Mutations in a nanobody designed against marmot RNF181

The target was the E3 ubiquitin-protein ligase RNF181, isoform X2, from Marmota, possibly only one domain of the protein. The site was a largely nonpolar surface formed mainly by loops and a short helix, with basic residues alongside. The binder was a 125-residue nanobody (VHH). All structures came from computer models, and binding outcomes were predicted by assessing the modelled interfaces, with nothing measured.

Target sequence: MDLEDLGLVVDWDHHLPPPAAKAVVESLPRTVISGSQAELKCPVCLLEFEEQETVIEMPCHHLFHSNCILPWLSKTNSCPLCRHELPTDDDTYEEHRRDKARKQQQQHRLENLHGAMYT

Starting nanobody: EVQLVESGGGLVEAGGSLRLSCVASGLTDYYYAEAWFRQVPGQEREFVSHILGIGVPTYYADSVKGRFTISRDNAKNAMYLQMNELKPDDTAVYYCAARDLDLNFGRDESDYKFWGQGTQVTVSS

The two are predicted to dock like this:
Amino acid sequence: MDLEDLGLVVDWDHHLPPPAAKAVVESLPRTVISGSQAELKCPVCLLEFEEQETVIEMPCHHLFHSNCILPWLSKTNSCPLCRHELPTDDDTYEEHRRDKARKQQQQHRLENLHGAMYT
Amino acid sequence: EVQLVESGGGLVEAGGSLRLSCVASGLTDYYYAEAWFRQVPGQEREFVSHILGIGVPTYYADSVKGRFTISRDNAKNAMYLQMNELKPDDTAVYYCAARDLDLNFGRDESDYKFWGQGTQVTVSS
């Protein structure tokens, strides 16, 4: 009997990822809007940024109002615009991410080897 | 194909409450926004409120702030607008709409790709 049959694990392939890690969210860079950045829009609220306001920058370099991105990151770990994921505090989800990455890398290596055999 | 169906409109006296529902099909992930717009005959559709697919954050037009609450139930794939302290000026056809988050447009009706058929709300004085 596996843990999923007992309801002890989450099928992360069919579930919203957990919130971004608290420490990671707190450490996100704050950027002061200047120059041409004031013509950019927050992807969540679709309002233009204002000159000299402080916004949050994701590692993917997309910018957001704090009131737009912080509620989102309290529910899941991704950039709303490009889906780039932040680390979470959920060990089972983080193991899922590592395992998925290993399987994808192994599949890619296998496909490259297969293609070389035929060329 | 995205389809949106509104319900819950009706006639209510001033100061009363109504709850509108919008059931969506074809929205298959969380990377979208849903909104309520309203329209008085002879006028353009007016933005009322929006909510992102995960249920946060929310936004409200100034004219409804503090009186209306938008919410989402992802299990039912449904969006709601709880309208309290209704005024005769709230009389309109209410539409639900949806857009992808990868669009960098404003909050007017041209930014929304998918629309419901509308539900009438009438507030009597």

Residues are numbered sequentially along each chain, without an antibody numbering scheme. In the starting model, the binder's CDR1 (Asp29, Tyr30, Tyr31) met target Leu16, Trp72, Ser78, Pro80 and Arg83. CDR2 (His50, Leu52, Ile54, Val56, Pro57, Tyr59) covered target Leu16, Val44, Cys45 and the helix bearing Cys68, Pro71, Trp72 and Lys75. CDR3 (Arg99, Leu101, Arg107) reached target Val44 to Leu47 and Pro80. Each trial mutated the current lead, initially the starting nanobody, and was compared with it.

Trial 1. With Leu52 to Phe in CDR2, the nanobody was predicted to bind far worse. The leucine had rested against target Val44 and Trp72, whereas the phenylalanine variant could not be placed reliably on the target. Both side chains are hydrophobic, so the larger, rigid ring probably did not fit the space.

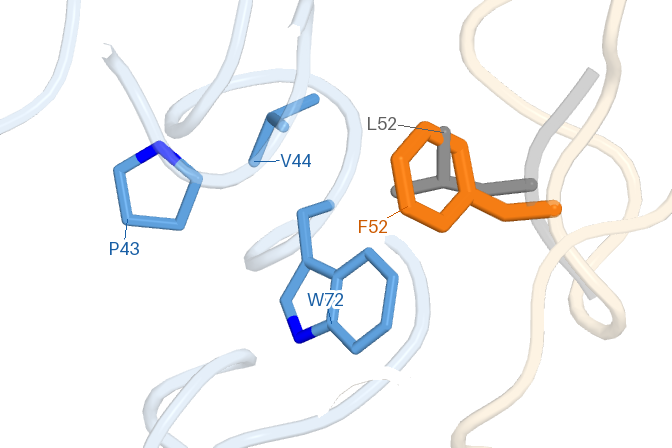
Leu52 to Phe near target Pro43, Val44 and Trp72, with the old side chain in gray, the new one in orange and target residues in blue. These views use one predicted model apiece and draw its polar contacts as dashes; the text follows the consensus of the predictions, so the two can differ.

Trial 2. Tyr31 to Asp in CDR1 made the modelled interaction much weaker. The tyrosine had lain against target Trp72, Ser78, Pro80 and Arg83 and hydrogen-bonded to Ser78. Aspartate gave no dependable model of the complex. Although an acid can pair with arginine, this short, charged group presumably could not replace the ring's broad surface.

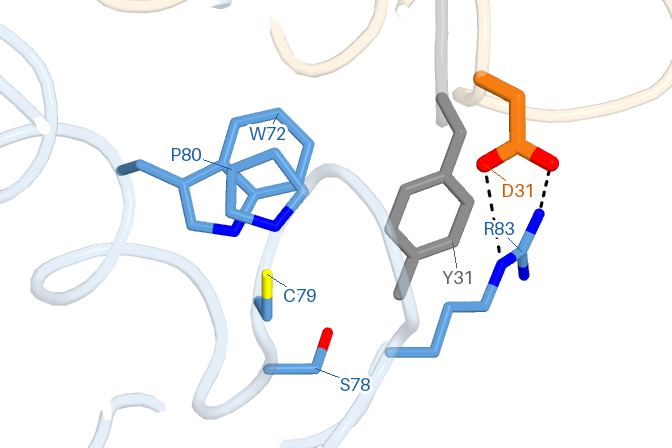
Tyr31 to Asp beside target Trp72, Ser78, Pro80 and Arg83.

Trial 3. After Ile54 to Thr in CDR2, predicted affinity was higher, and this variant became the current lead. Threonine touched the same target residues as isoleucine: Leu16, Trp72 and Lys75. The contacts therefore did not explain the gain, although a smaller, more polar side chain may suit a position next to a lysine.

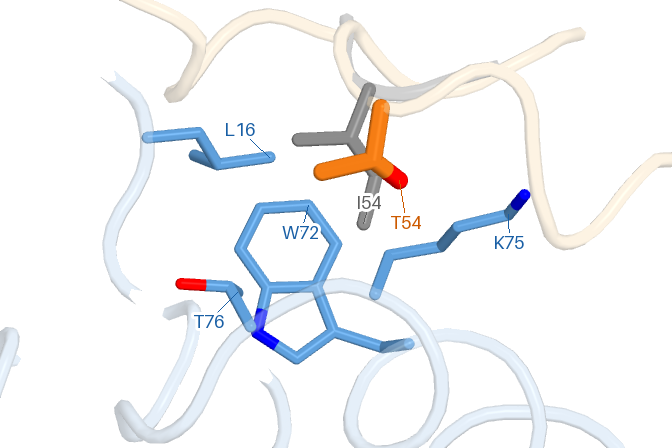
Ile54 to Thr among target Leu16, Trp72, Lys75 and Thr76.

Trial 4. The variant carrying Tyr31 to Gln was predicted to bind much more weakly. Glutamine still reached target Trp72, Pro80 and Arg83, but it lost Ser78 and hydrogen-bonded to the Cys79 backbone instead. Touching most of the same neighbours was apparently insufficient without the flat aromatic ring or its hydroxyl.

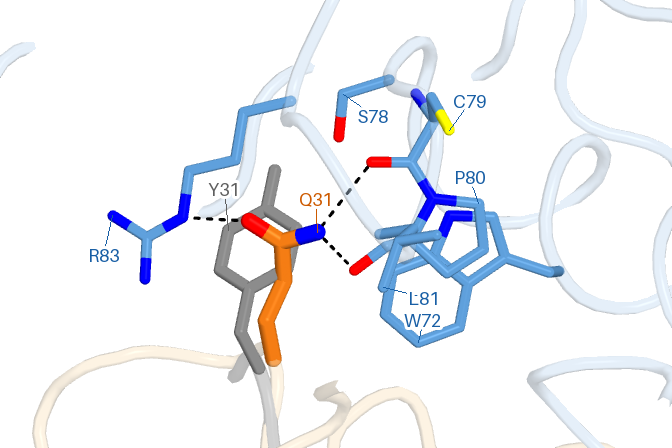
Tyr31 to Gln with target Trp72, Ser78, Cys79, Pro80 and Arg83.

Trial 5. Leu52 to Tyr lowered predicted affinity sharply. The leucine's fit against target Val44 and Trp72 gave way to an uncertain binding arrangement. Phenylalanine had behaved likewise, which pointed to ring bulk, more than the hydroxyl, as the likely difficulty.

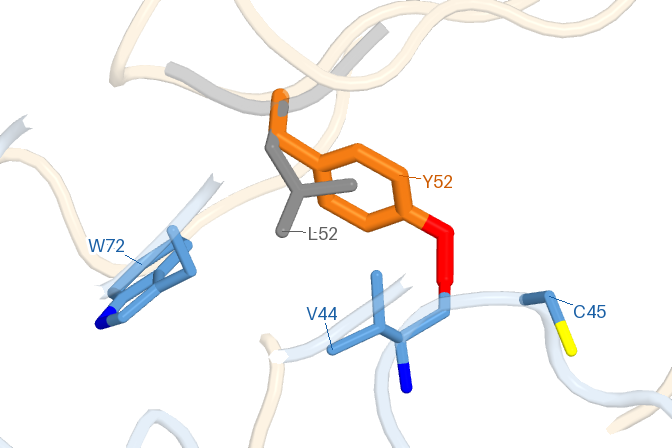
Leu52 to Tyr near target Val44, Cys45 and Trp72.

Trial 6. With Asp102 to Leu in CDR3, the modelled interaction became weaker. The aspartate had only grazed target Leu81, and the leucine settled against it. This added hydrophobic contact looked favorable and did not account for the loss; a cost elsewhere, perhaps in loop conformation, may have outweighed it.

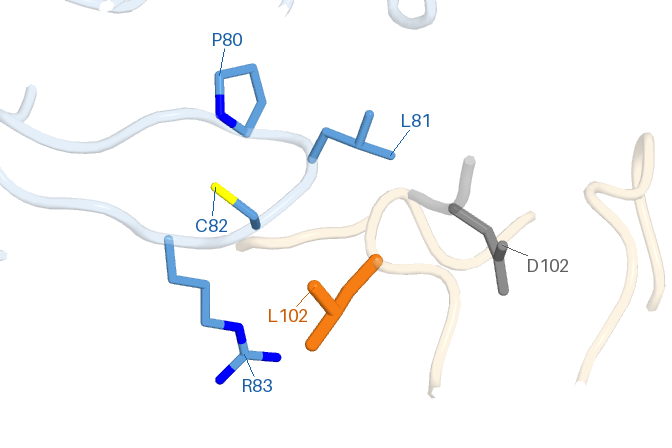
Asp102 to Leu beside target Pro80, Leu81, Cys82 and Arg83.

Trial 7. Pro57 to Tyr in CDR2 was predicted to make binding far worse. The proline had nestled against target Val44, Cys68 and Pro71, and with tyrosine no convincing complex emerged. Proline is compact and restrains the backbone, so the mutation may have both crowded the target helix and loosened the binder's loop.

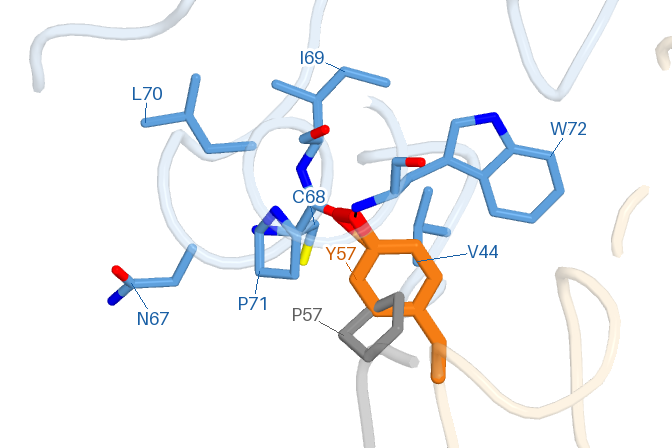
Pro57 to Tyr near target Val44, Cys68, Pro71 and Trp72.

Trial 8. Arg107 to Tyr in CDR3 left predicted affinity essentially unchanged, and arginine was retained. In the starting model it had touched target Leu47 and hydrogen-bonded to the Cys45 backbone, but in the current lead it made no consistent contact. Neither did tyrosine, which probably explained the indifference.

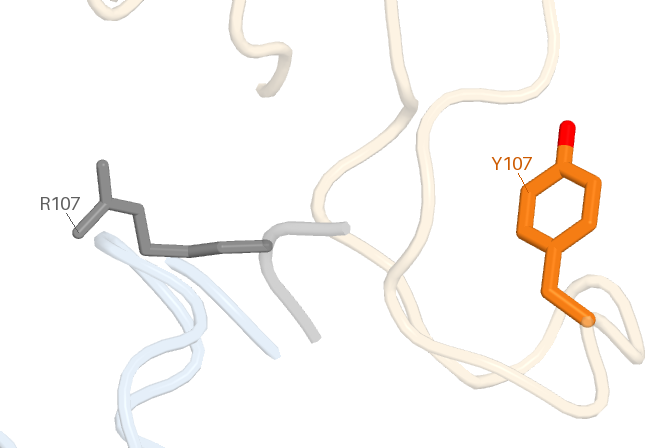
Arg107 to Tyr, with the old binder superimposed on the new pose and no target residue near enough to draw.

Trial 9. The modelled interaction grew far weaker with Val56 to Pro in CDR2. Valine had leaned on Pro71 and Lys75 of the target helix, whereas the proline variant had no well-defined placement. A second proline immediately before binder Pro57 may have forced the loop out of its binding shape.

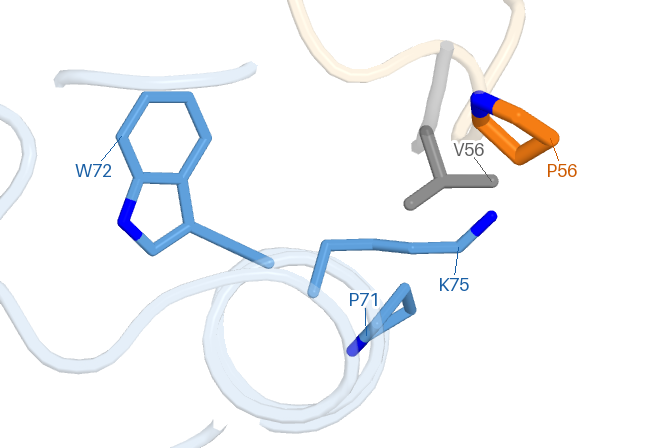
Val56 to Pro beside target Pro71, Trp72 and Lys75.

Trial 10. With Asp102 to Gly, the nanobody was predicted to bind about as well as before, and the mutation was not kept. Glycine, like aspartate, only brushed target Leu81. The acidic side chain thus seemed dispensable, suggesting that the loss in trial 6 came from adding leucine and not from removing the charge.

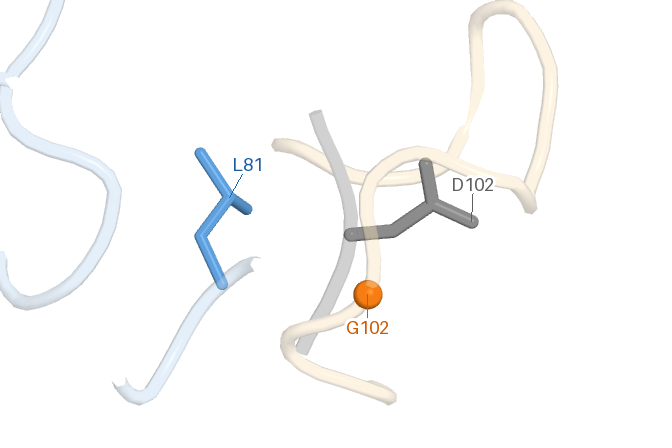
Asp102 to Gly near target Leu81.

Trial 11. Predicted affinity was much lower after Tyr31 to Glu. The tyrosine's contacts with target Trp72, Ser78, Pro80 and Arg83 were replaced by no trustworthy arrangement. With aspartate, glutamine and glutamate all faring badly, the common cause was probably loss of the tyrosine itself, whatever the length or charge of its substitute.

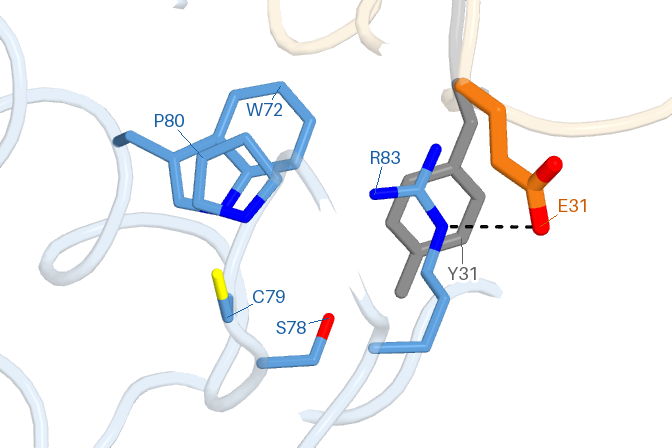
Tyr31 to Glu with target Trp72, Ser78, Pro80 and Arg83.

Trial 12. Phe105 to Ser in CDR3 was predicted to make the nanobody bind more tightly, and it joined Thr54 in the current lead. Phenylalanine had only skimmed target Leu46, and serine lightly touched Lys41 and Leu46. The larger changes lay elsewhere. Binder Arg99 lost its contact with Leu46 and its hydrogen bonds to the Pro43 and Val44 backbone. Binder His50 took up a hydrogen bond to the Val44 backbone and contact with Leu46, while binder Tyr59 gained Val44. Removing the ring may have let this target loop seat better against CDR2.

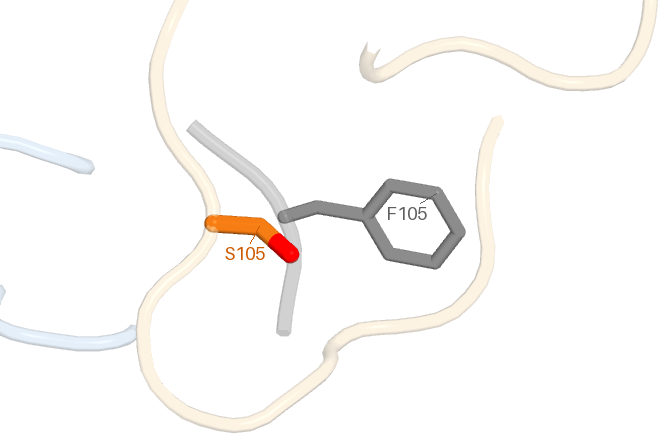
Phe105 to Ser, with no target residue close enough to be shown.

Trial 13. The modelled interaction became stronger with Ala33 to Leu in CDR1, which was carried forward with Thr54 and Ser105. Alanine had made no lasting contact with the target, whereas leucine reached target Leu46. The longer nonpolar side chain probably filled a gap and shielded more hydrophobic surface from water.

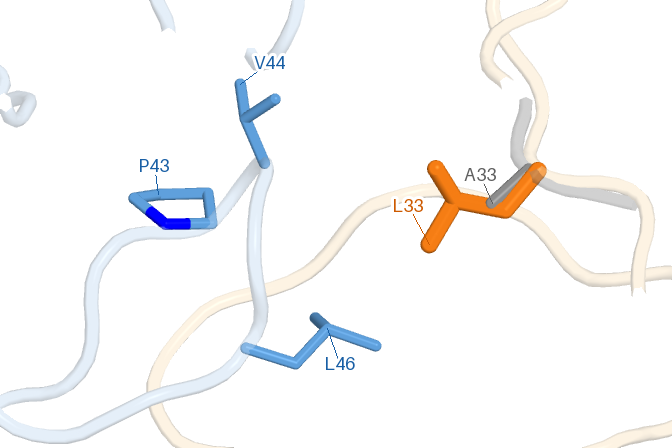
Ala33 to Leu near target Pro43, Val44 and Leu46.

Trial 14. Ser105 to Phe, a reversion, was predicted to bind worse. Both residues made only glancing contact with target Lys41 and Leu46, so direct contacts offered no explanation. The result agreed with trial 12, and the predicted preference for serine persisted with Leu33 present.

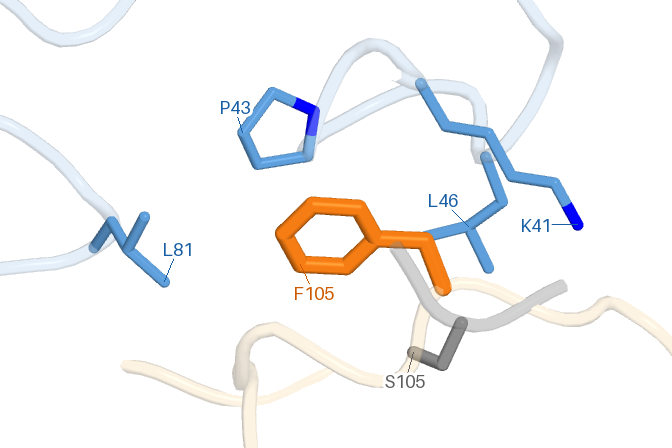
Ser105 to Phe beside target Lys41, Pro43, Leu46 and Leu81.

Trial 15. Tyr59 to Trp in CDR2 gave a lower predicted affinity. Tyrosine had lain against target Val44, Cys45 and Cys68; tryptophan kept the cysteines but lost Val44. The larger ring system possibly had to sit at a different angle, leaving a poorer fit.

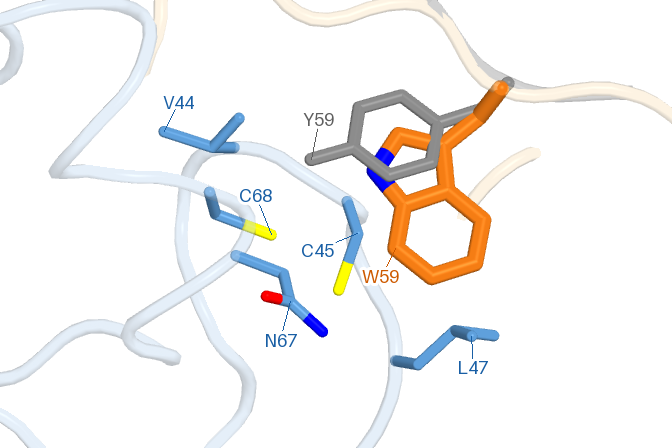
Tyr59 to Trp with target Val44, Cys45, Leu47 and Cys68.

Trial 16. Val56 to Leu made no appreciable difference to the modelled interaction, and valine stayed. Leucine met the same target residues, Pro71 and Lys75. The position evidently had room for a slightly larger aliphatic group, supporting the idea that proline had disturbed the backbone in trial 9.

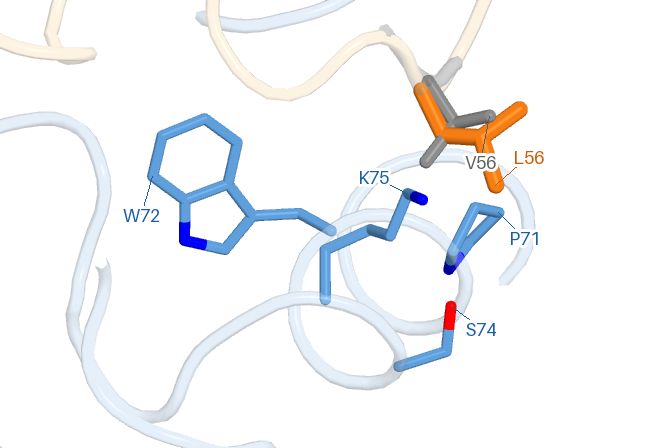
Val56 to Leu near target Pro71, Trp72, Ser74 and Lys75.

Trial 17. With Gly106 to Phe in CDR3, the nanobody was predicted to bind more weakly. Glycine had sat at the fringe of target Lys41 and Leu46, while phenylalanine pressed against Lys41 alone. That firmer contact may not have repaid the added bulk or the loss of glycine's backbone freedom.

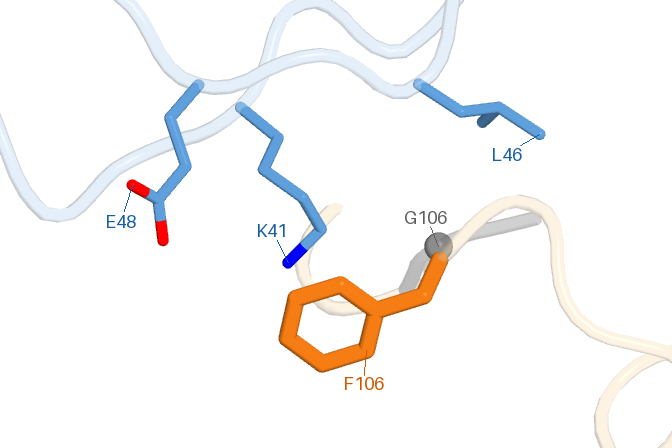
Gly106 to Phe beside target Lys41, Leu46 and Glu48.

Trial 18. Pro57 to Leu greatly weakened the modelled interaction. Leucine kept the proline's contacts with target Val44, Cys68 and Pro71 and added Trp72, but binder Thr54 lost Trp72 and Lys75. The larger, more flexible residue seemed to displace the neighbouring part of CDR2. Like tyrosine, it lacked proline's compactness and backbone restraint.

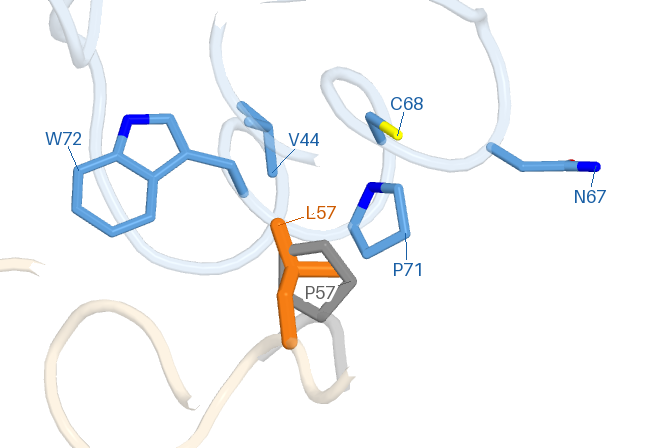
Pro57 to Leu among target Val44, Asn67, Cys68, Pro71 and Trp72.

The best design was the lead from trial 13, combining Ile54 to Thr, Phe105 to Ser and Ala33 to Leu. It was predicted to bind far better than the starting nanobody, and its interface was modelled with confidence.

Final nanobody: EVQLVESGGGLVEAGGSLRLSCVASGLTDYYYLEAWFRQVPGQEREFVSHILGTGVPTYYADSVKGRFTISRDNAKNAMYLQMNELKPDDTAVYYCAARDLDLNSGRDESDYKFWGQGTQVTVSS

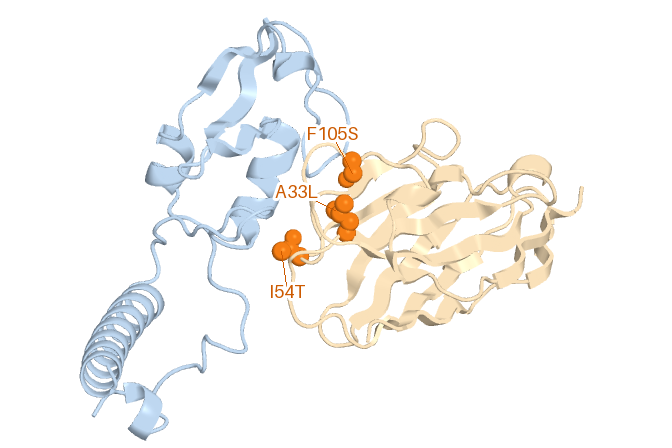
The final complex, with the target in pale blue, the binder in pale orange and side chains differing from the start as orange spheres.

The predictions favored a closely fitted, mostly nonpolar interface carried by binder positions 31, 52 and 57. Position 31 preferred tyrosine, spanning target Trp72, Pro80 and Arg83 and hydrogen-bonding to Ser78. Position 52 preferred leucine against Val44 and Trp72, and position 57 proline against Val44, Cys68 and Pro71. Around them, the models favored leucine at 33 to reach target Leu46, threonine at 54 beside Trp72 and Lys75, valine or leucine at 56, tyrosine at 59 and a small serine at 105.

Other contacts in the final model were never tested by mutation. These included the salt bridge from binder Asp29 to target Arg83, hydrogen bonds from binder His50 and Asn104 to the target backbone at Val44 and Lys41, respectively, and binder Leu101 and Leu103 against target Pro80 and Leu81. Binder Arg107 again met the Cys45 to Leu47 stretch, so its earlier tolerance of tyrosine might not hold in this design.

The predictions argued against acids or glutamine at binder position 31, aromatic rings at 52, 105 and 106, proline at 56, larger residues at 57, tryptophan at 59 and leucine at 102. Added hydrophobic bulk was favored only at position 33, where it appeared to fill a gap beside target Leu46.